Engineer: The target is the core-binding domain of the tyrosine recombinase XerC from Herpetosiphon aurantiacus: MQQQLEQFLAYLTVERGLTGNTIAAYRTDLDQFVNFIVERNTGSWSNVSRDDLLAFLLFLKEKRYATSTIARRTAAIKSFFEYLQ

The starting design is a 93-residue minibinder: SPKQKKQKEHLRELLRFLMDEFIALMPPDKQEVLKLIKEAEEEDPDDLDYLQDLFELFMEIINTPQDEFEDAVDDLKKKLEAIKAKNKAKKAQ

This is the structural model for those sequences.
């Protein structure tokens, strides 16, 4: 699962030309998500469920992250899943 | 392969779910424009460059301050149409 994250970040750098600060933000947002999913599910991305995604969103709300932070992390997850498809 | 098609469809279902949950977090005026981006994604759901162009606009909408959004909405919609036109022109070549 972590290998696909590294591949996605490389795609953003090489193919989309995104800068180091933007890549660092993506990495921060997605490292937390990947770690959360691995703790709940040790399989592949094909085993991720709607319940897993909802649990992560609720986890962010429980931690009292600002709405803008939740939105950014959700958007980063969306972009990562688009890459994985 | 049938396995790859099943995984791809699963990820698309998760994307639709995630998009719906995300849009519900946003103010109603942003929801309307974000739904247009959701619809645009379905026009070419396999073109990663197209999806990333739409994603960058998606982020611009999220990051537009709420007190500036009403004045920005027409420009944001024009950017959406430009992205769709660019993708359509690419496929016509």
């Amino acid at each position: 699962m972590q290998q696909q994250l590294e591949q996605f970040l490389a795609y953003l750098t090489v193919e989309r030309g995104l800068t180091g600060n933007t890549i660092a933000a993506y990495r921060t947002d997605l490292d937390q998500f990947v770690n959360f999913i691995v703790e709940r599910n040790t399989g592949s991305w094909s085993n991720v469920s709607r319940d897993d995604l909802l649990a992560f969103l609720l986890f962010l709300k429980e931690k009292r992250y600002a709405t803008s932070t939740i939105a950014r992390r959700t958007a980063a997850i969306k972009s990562f899943f688009e890459y994985l498809q | 392969s049938p396995k790859q098609k099943k995984q791809k469809e699963h990820l698309r279902e998760l994307l639709r779910f995630l998009m719906d949950e995300f849009i519900a977090l946003m103010p109603p005026d942003k929801q309307e424009v974000l739904k247009l981006i959701k619809e645009a994604e379905e026009e070419d759901p396999d073109d990663l460059d197209y999806l990333q162009d739409l994603f960058e606009l998606f982020m611009e909408i999220i990051n537009t301050p709420q007190d500036e959004f009403e004045d920005a909405v027409d420009d944001l919609k024009k950017k959406l149409e430009a992205i769709k036109a660019k993708n359509k022109a690419k496929k016509a070549q």

Where does it sit?

Analyst: On a mostly helical surface. Binder helix 1 lies along the target's hydrophobic Leu53, Ile77 and Phe81, while helix 3 covers its Ala75 and Ser79 and brings acidic side chains to its Arg16. From helix 2, binder Glu41 reaches target Lys78. All structures and binding effects here are computed, not measured.

Engineer: What does L14F do?

Analyst: Predicted affinity decreases. In helix 1, binder Leu14 nestles among target Val48, Ser49, Arg50, Leu53 and Phe81. With phenylalanine there is no reliable pose, so it is only an inference that the ring is too bulky.

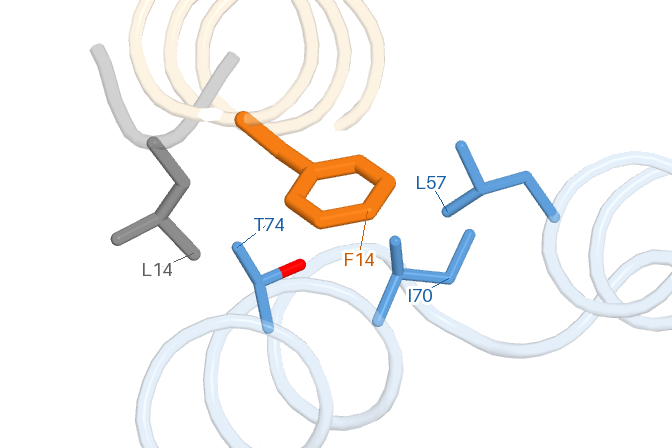
L14F with target Leu57, Ile70 and Thr74, the old binder overlaid on the new pose; the old side chain is gray, the new one orange and target residues blue. Here and below, any dashes link polar atoms that lie close in one sampled model; the text counts only contacts that most of the models share.

Engineer: And E13W, next door?

Analyst: This variant is expected to be a weaker binder. Binder Glu13 only grazes target Arg50, and the tryptophan variant cannot be placed with confidence, so the contacts leave the loss unexplained.

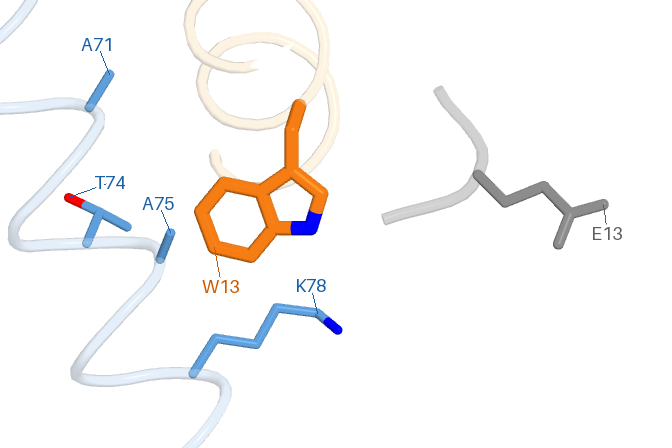
E13W, with the old binder overlaid on the new pose, beside target Ala71, Thr74, Ala75 and Lys78.

Engineer: How about Q7T/K8H/F17Y?

Analyst: Predicted binding is about the same, so the starting design remains the parent. Binder Lys8 rests against target Gln85, whereas His8 hydrogen-bonds to it and to the backbone of target Trp45. However, the pose shifts, and binder positions 7 and 17 lose steady contact with the target. Gains and losses may cancel.

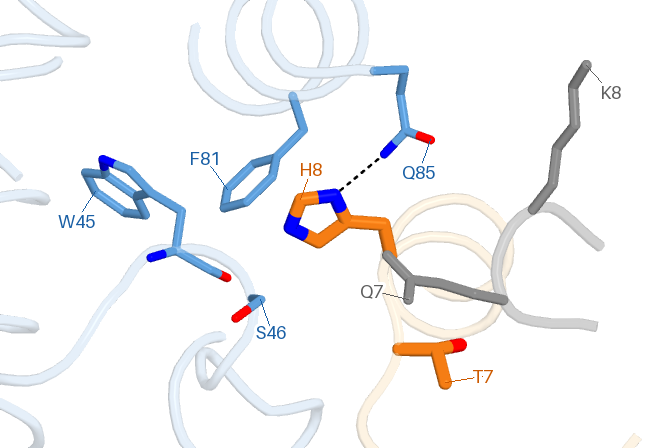
K8H and Q7T, with the old binder overlaid on the new pose, near target Trp45, Ser46, Phe81 and Gln85.

Engineer: What about E41D, in helix 2?

Analyst: The predicted effect is negative. Binder Glu41 forms a salt bridge with target Lys78, despite the like charge of target Glu82 nearby. Aspartate is one carbon shorter and may not reach the lysine, though its pose is too uncertain to tell.

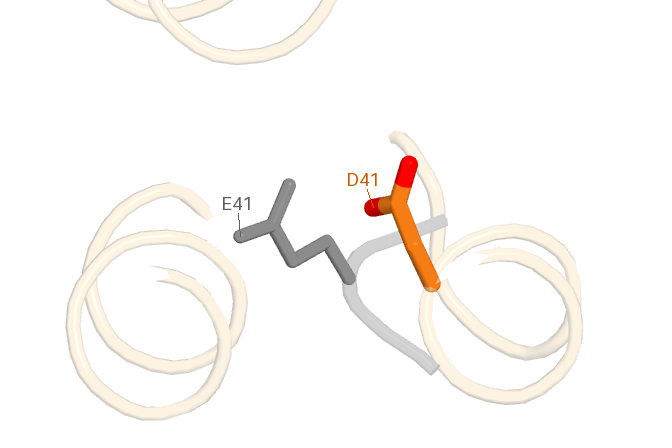
E41D, with the old binder overlaid on the new pose and no target residue close enough to draw.

Engineer: And L14V/F17W/P45T?

Analyst: It is predicted to impair binding. In the parent, binder Leu14 and Phe17 both lie against target Arg50 and Leu53, and the backbone of binder loop residue Pro45 hydrogen-bonds to target Gln85. No dependable pose emerges, and no single replacement can be blamed.

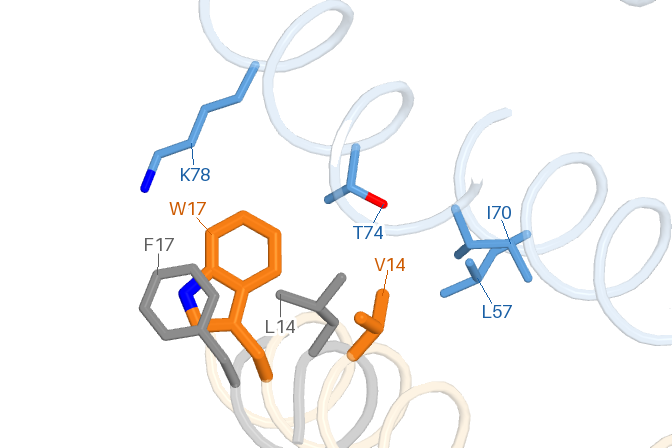
L14V and F17W, with the old binder overlaid on the new pose, near target Leu57, Ile70, Thr74 and Lys78.

Engineer: What happens with L15T/F17Y/D49E?

Analyst: Predicted affinity increases slightly, making this the parent. Binder Thr15 keeps leucine's contacts with target Lys78 and Glu82 but not Phe81, and binder Tyr17 sits much as phenylalanine does. In helix 3, binder Glu49 gives up aspartate's bonds to target Tyr11 and Arg16. These changes hardly explain a gain, which may come from binder Leu18 and Leu25 newly meeting target Phe81 and Ile70, respectively.

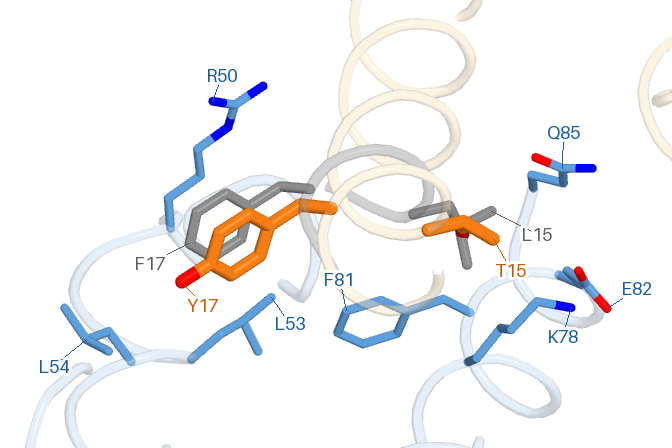
L15T and F17Y with target Arg50, Leu53, Leu54, Lys78, Phe81, Glu82 and Gln85.

Engineer: How does H10F/D53Y/E56Q compare?

Analyst: Predicted binding is far weaker. The parent's His10 hydrogen-bonds to the target backbone at Ser46 and Val48, and its Asp53 and Glu56 form salt bridges with target Arg16. Phenylalanine cannot make those hydrogen bonds, and both charges disappear. That combined loss is a plausible cause, but there is no trustworthy pose to confirm it.

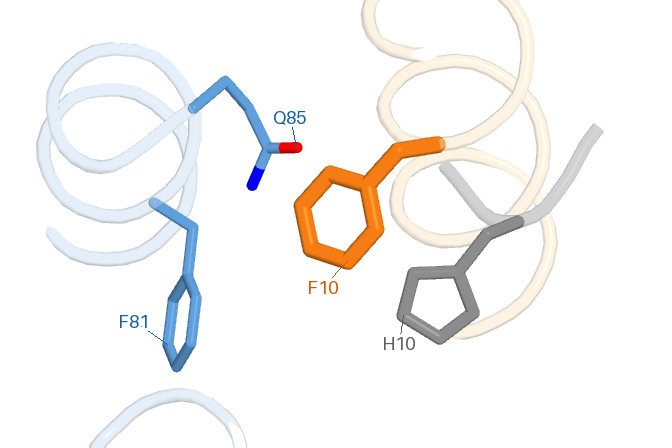
H10F, with the old binder overlaid on the new pose, near target Phe81 and Gln85.

Engineer: What does R12T do?

Analyst: The predicted effect is neutral, and the parent stays. Binder Arg12 only brushes target Gln85, while threonine hydrogen-bonds to it. Binder Pro45 loses its own bond to that glutamine, so one partner seems to replace another.

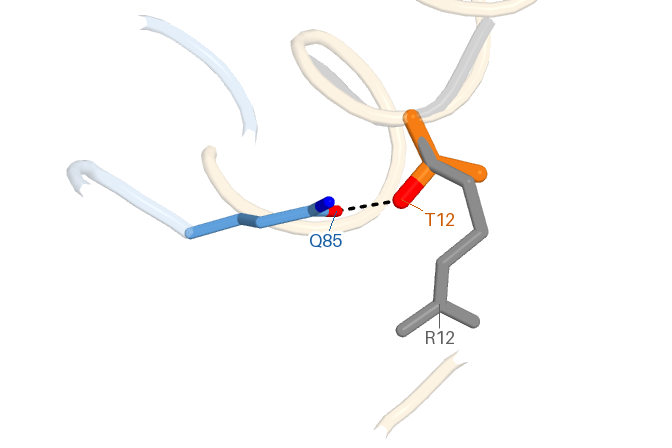
R12T beside target Gln85.

Engineer: And Q7S/L51Y/F55T?

Analyst: Predicted affinity hardly moves, so none is kept. Binder Tyr51 retains leucine's contact with target Glu82 and adds a hydrogen bond to target Lys78. The smaller Ser7 and Thr55 of the binder merely skim surfaces that glutamine and phenylalanine cover. Either the tyrosine compensates, or that packing matters little.

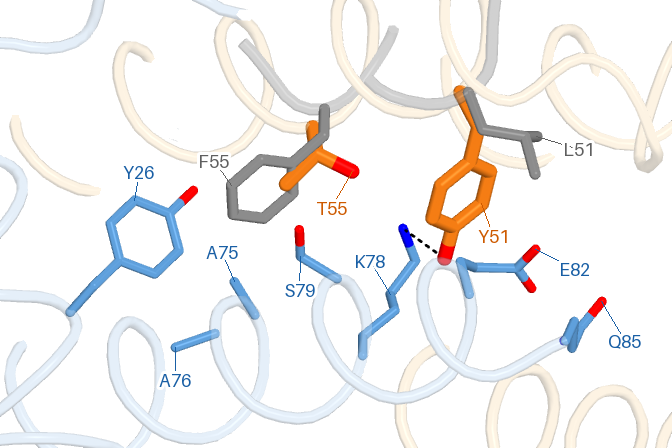
F55T and L51Y with target Tyr26, Ala75, Ala76, Lys78, Ser79, Glu82 and Gln85.

Engineer: What about R12H/T15Q/E56D?

Analyst: It is expected to bind about as well as the parent, which stays. Binder His12 and Gln15 both gain hydrogen bonds to target Gln85, and the pose shifts. Binder Asp56 loses glutamate's salt bridge with target Arg16, possibly offsetting the new bonds.

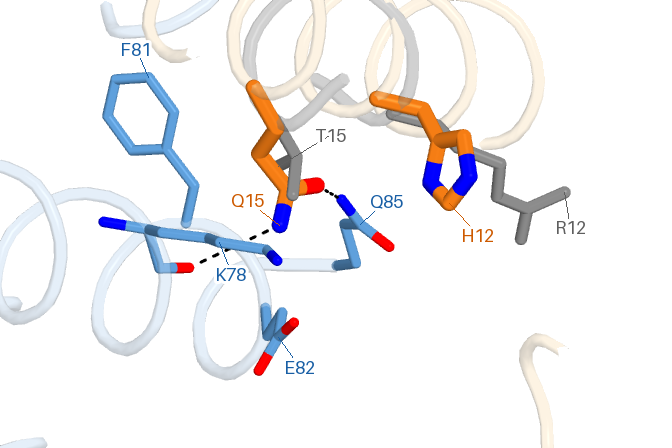
T15Q and R12H with target Lys78, Phe81, Glu82 and Gln85.

Engineer: And T15R alone?

Analyst: Predicted affinity increases greatly, and this becomes the parent. Where binder Thr15 touches target Lys78 and Glu82, arginine lies along target Phe81 and Glu82 and hydrogen-bonds to Gln85. Binder Glu49 also gains bonds to target Tyr11 and Arg16. Glutamine at position 15 reaches target Gln85 too, in a variant with no net gain, so arginine's advantage may include its positive charge near target Glu82.

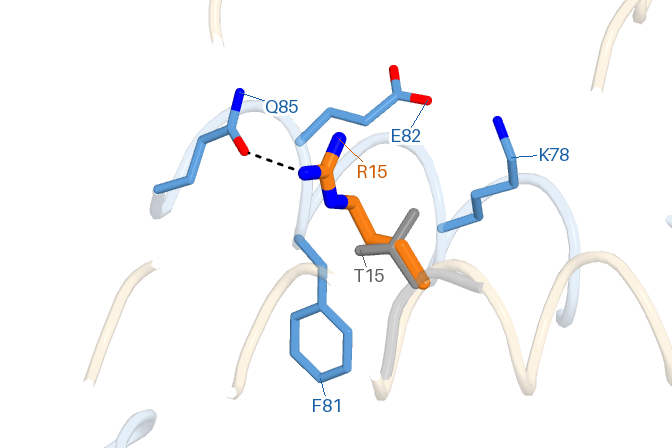
T15R with target Lys78, Phe81, Glu82 and Gln85.

Engineer: How does L11Y/F22V/E49D fare?

Analyst: It is expected to be a much stronger binder, and all three replacements carry forward. Binder Leu11 touches target Leu84 and Gln85. Tyrosine there adds target Trp45, Ser46 and Phe81, with a hydrogen bond to the Ser46 backbone. Binder Val22 keeps target Thr74 and Ala75 but loses Ala71, and binder Asp49 makes the same bonds as glutamate. A broad ring with a polar tip looks the likeliest contributor, but no variant isolates it.

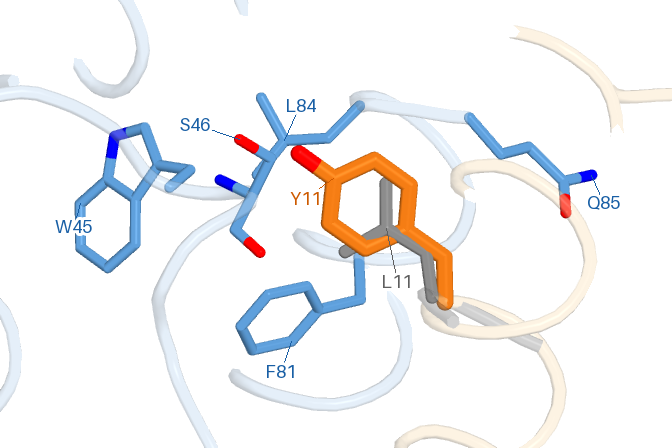
L11Y with target Trp45, Ser46, Phe81, Leu84 and Gln85.

Engineer: What does Y17F do?

Analyst: Predicted binding is essentially unchanged, so tyrosine stays. Either ring at binder position 17 rests on target Arg50, Leu53 and Leu57, with phenylalanine also touching Leu54. The hydroxyl appears dispensable.

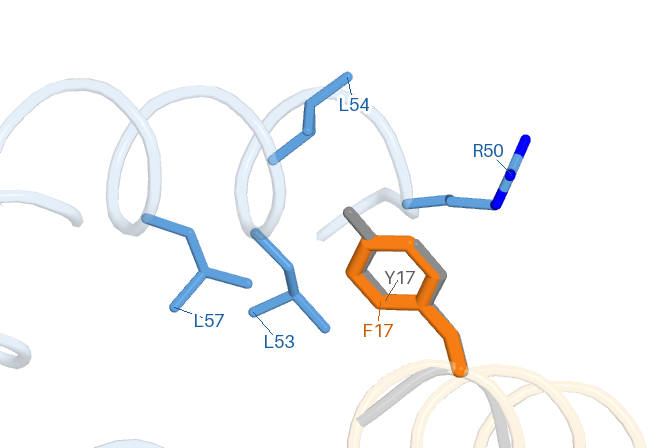
Y17F with target Arg50, Leu53, Leu54 and Leu57.

Engineer: And F55S?

Analyst: This replacement is predicted to improve binding, and it joins the parent. Binder Phe55 covers target Tyr26, Ala75, Ala76 and Ser79, whereas serine hydrogen-bonds to target Lys78 and Glu82. Binder Gln52 also gains hydrogen bonds, and binder Met59 reaches target Tyr26. Threonine at position 55, in its mixed variant, lacks serine's bonds, which suggests that these polar contacts matter more than simply removing the ring.

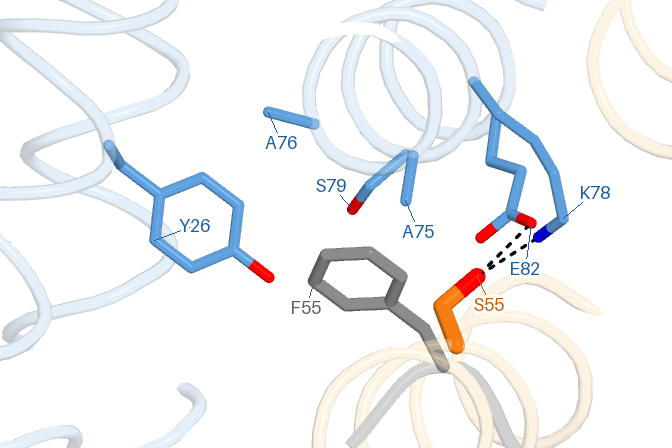
F55S with target Tyr26, Ala75, Ala76, Lys78, Ser79 and Glu82.

Engineer: What about Q52M?

Analyst: Predicted affinity stays level, and glutamine is retained. Binder Gln52 hydrogen-bonds to target Ser79 and Glu82. Methionine loses those bonds but fits against target Tyr11, Arg16 and Ser79, so nonpolar packing may stand in for them.

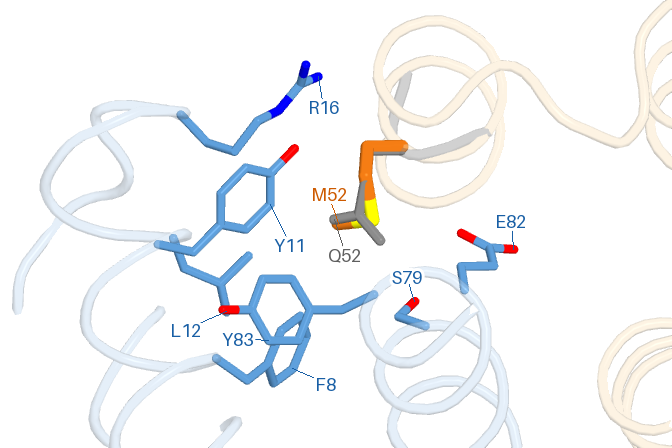
Q52M with target Phe8, Tyr11, Leu12, Arg16, Ser79, Glu82 and Tyr83.

Engineer: Which design is best overall?

Analyst: The one carrying L11Y/L15R/F17Y/F22V/F55S relative to the start, with position 49 back at aspartate. Its predicted binding is far stronger than the starting design's, and its interface is modelled with confidence.

Its sequence is: SPKQKKQKEHYRELRRYLMDEVIALMPPDKQEVLKLIKEAEEEDPDDLDYLQDLSELFMEIINTPQDEFEDAVDDLKKKLEAIKAKNKAKKAQ

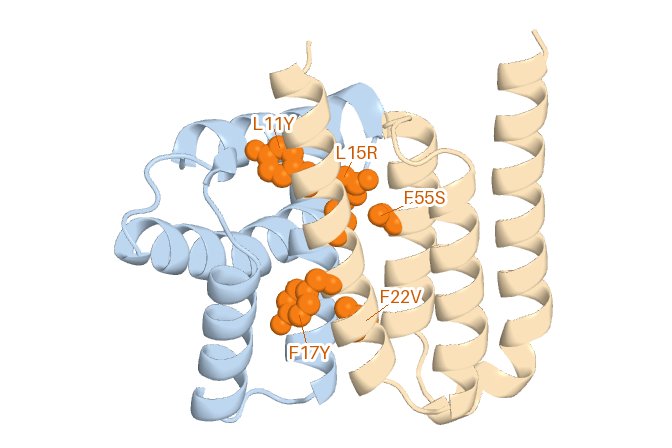
The whole final complex, with the target pale blue, the binder pale orange and side chains that differ from the start as orange spheres.

Engineer: So what does this target want from a binder?

Analyst: On helix 1, the predictions favor a hydrophobic face with polar groups alongside. Binder Leu14 and Leu18 cover the patch around target Leu53, Ile77 and Phe81, with either tyrosine or phenylalanine at binder position 17. Arginine at binder position 15, beside target Glu82 and Gln85, has the strongest support of any single replacement. Tyrosine at binder position 11, reaching target Trp45 and Ser46, is favored as part of a combination.

On helices 2 and 3, they favor glutamate at binder position 41 for target Lys78, serine at 55 for target Lys78 and Glu82, and acidic side chains at 49, 53 and 56 around target Arg16. Binder position 52 accepts glutamine or methionine.

In the binder, they argue against phenylalanine at 14, tryptophan at 13, aspartate at 41 and the combination L14V/F17W/P45T. Losing one salt bridge to target Arg16 can be tolerated alongside other changes, but removing binder His10 together with the charges at 53 and 56 is predicted to weaken binding severely.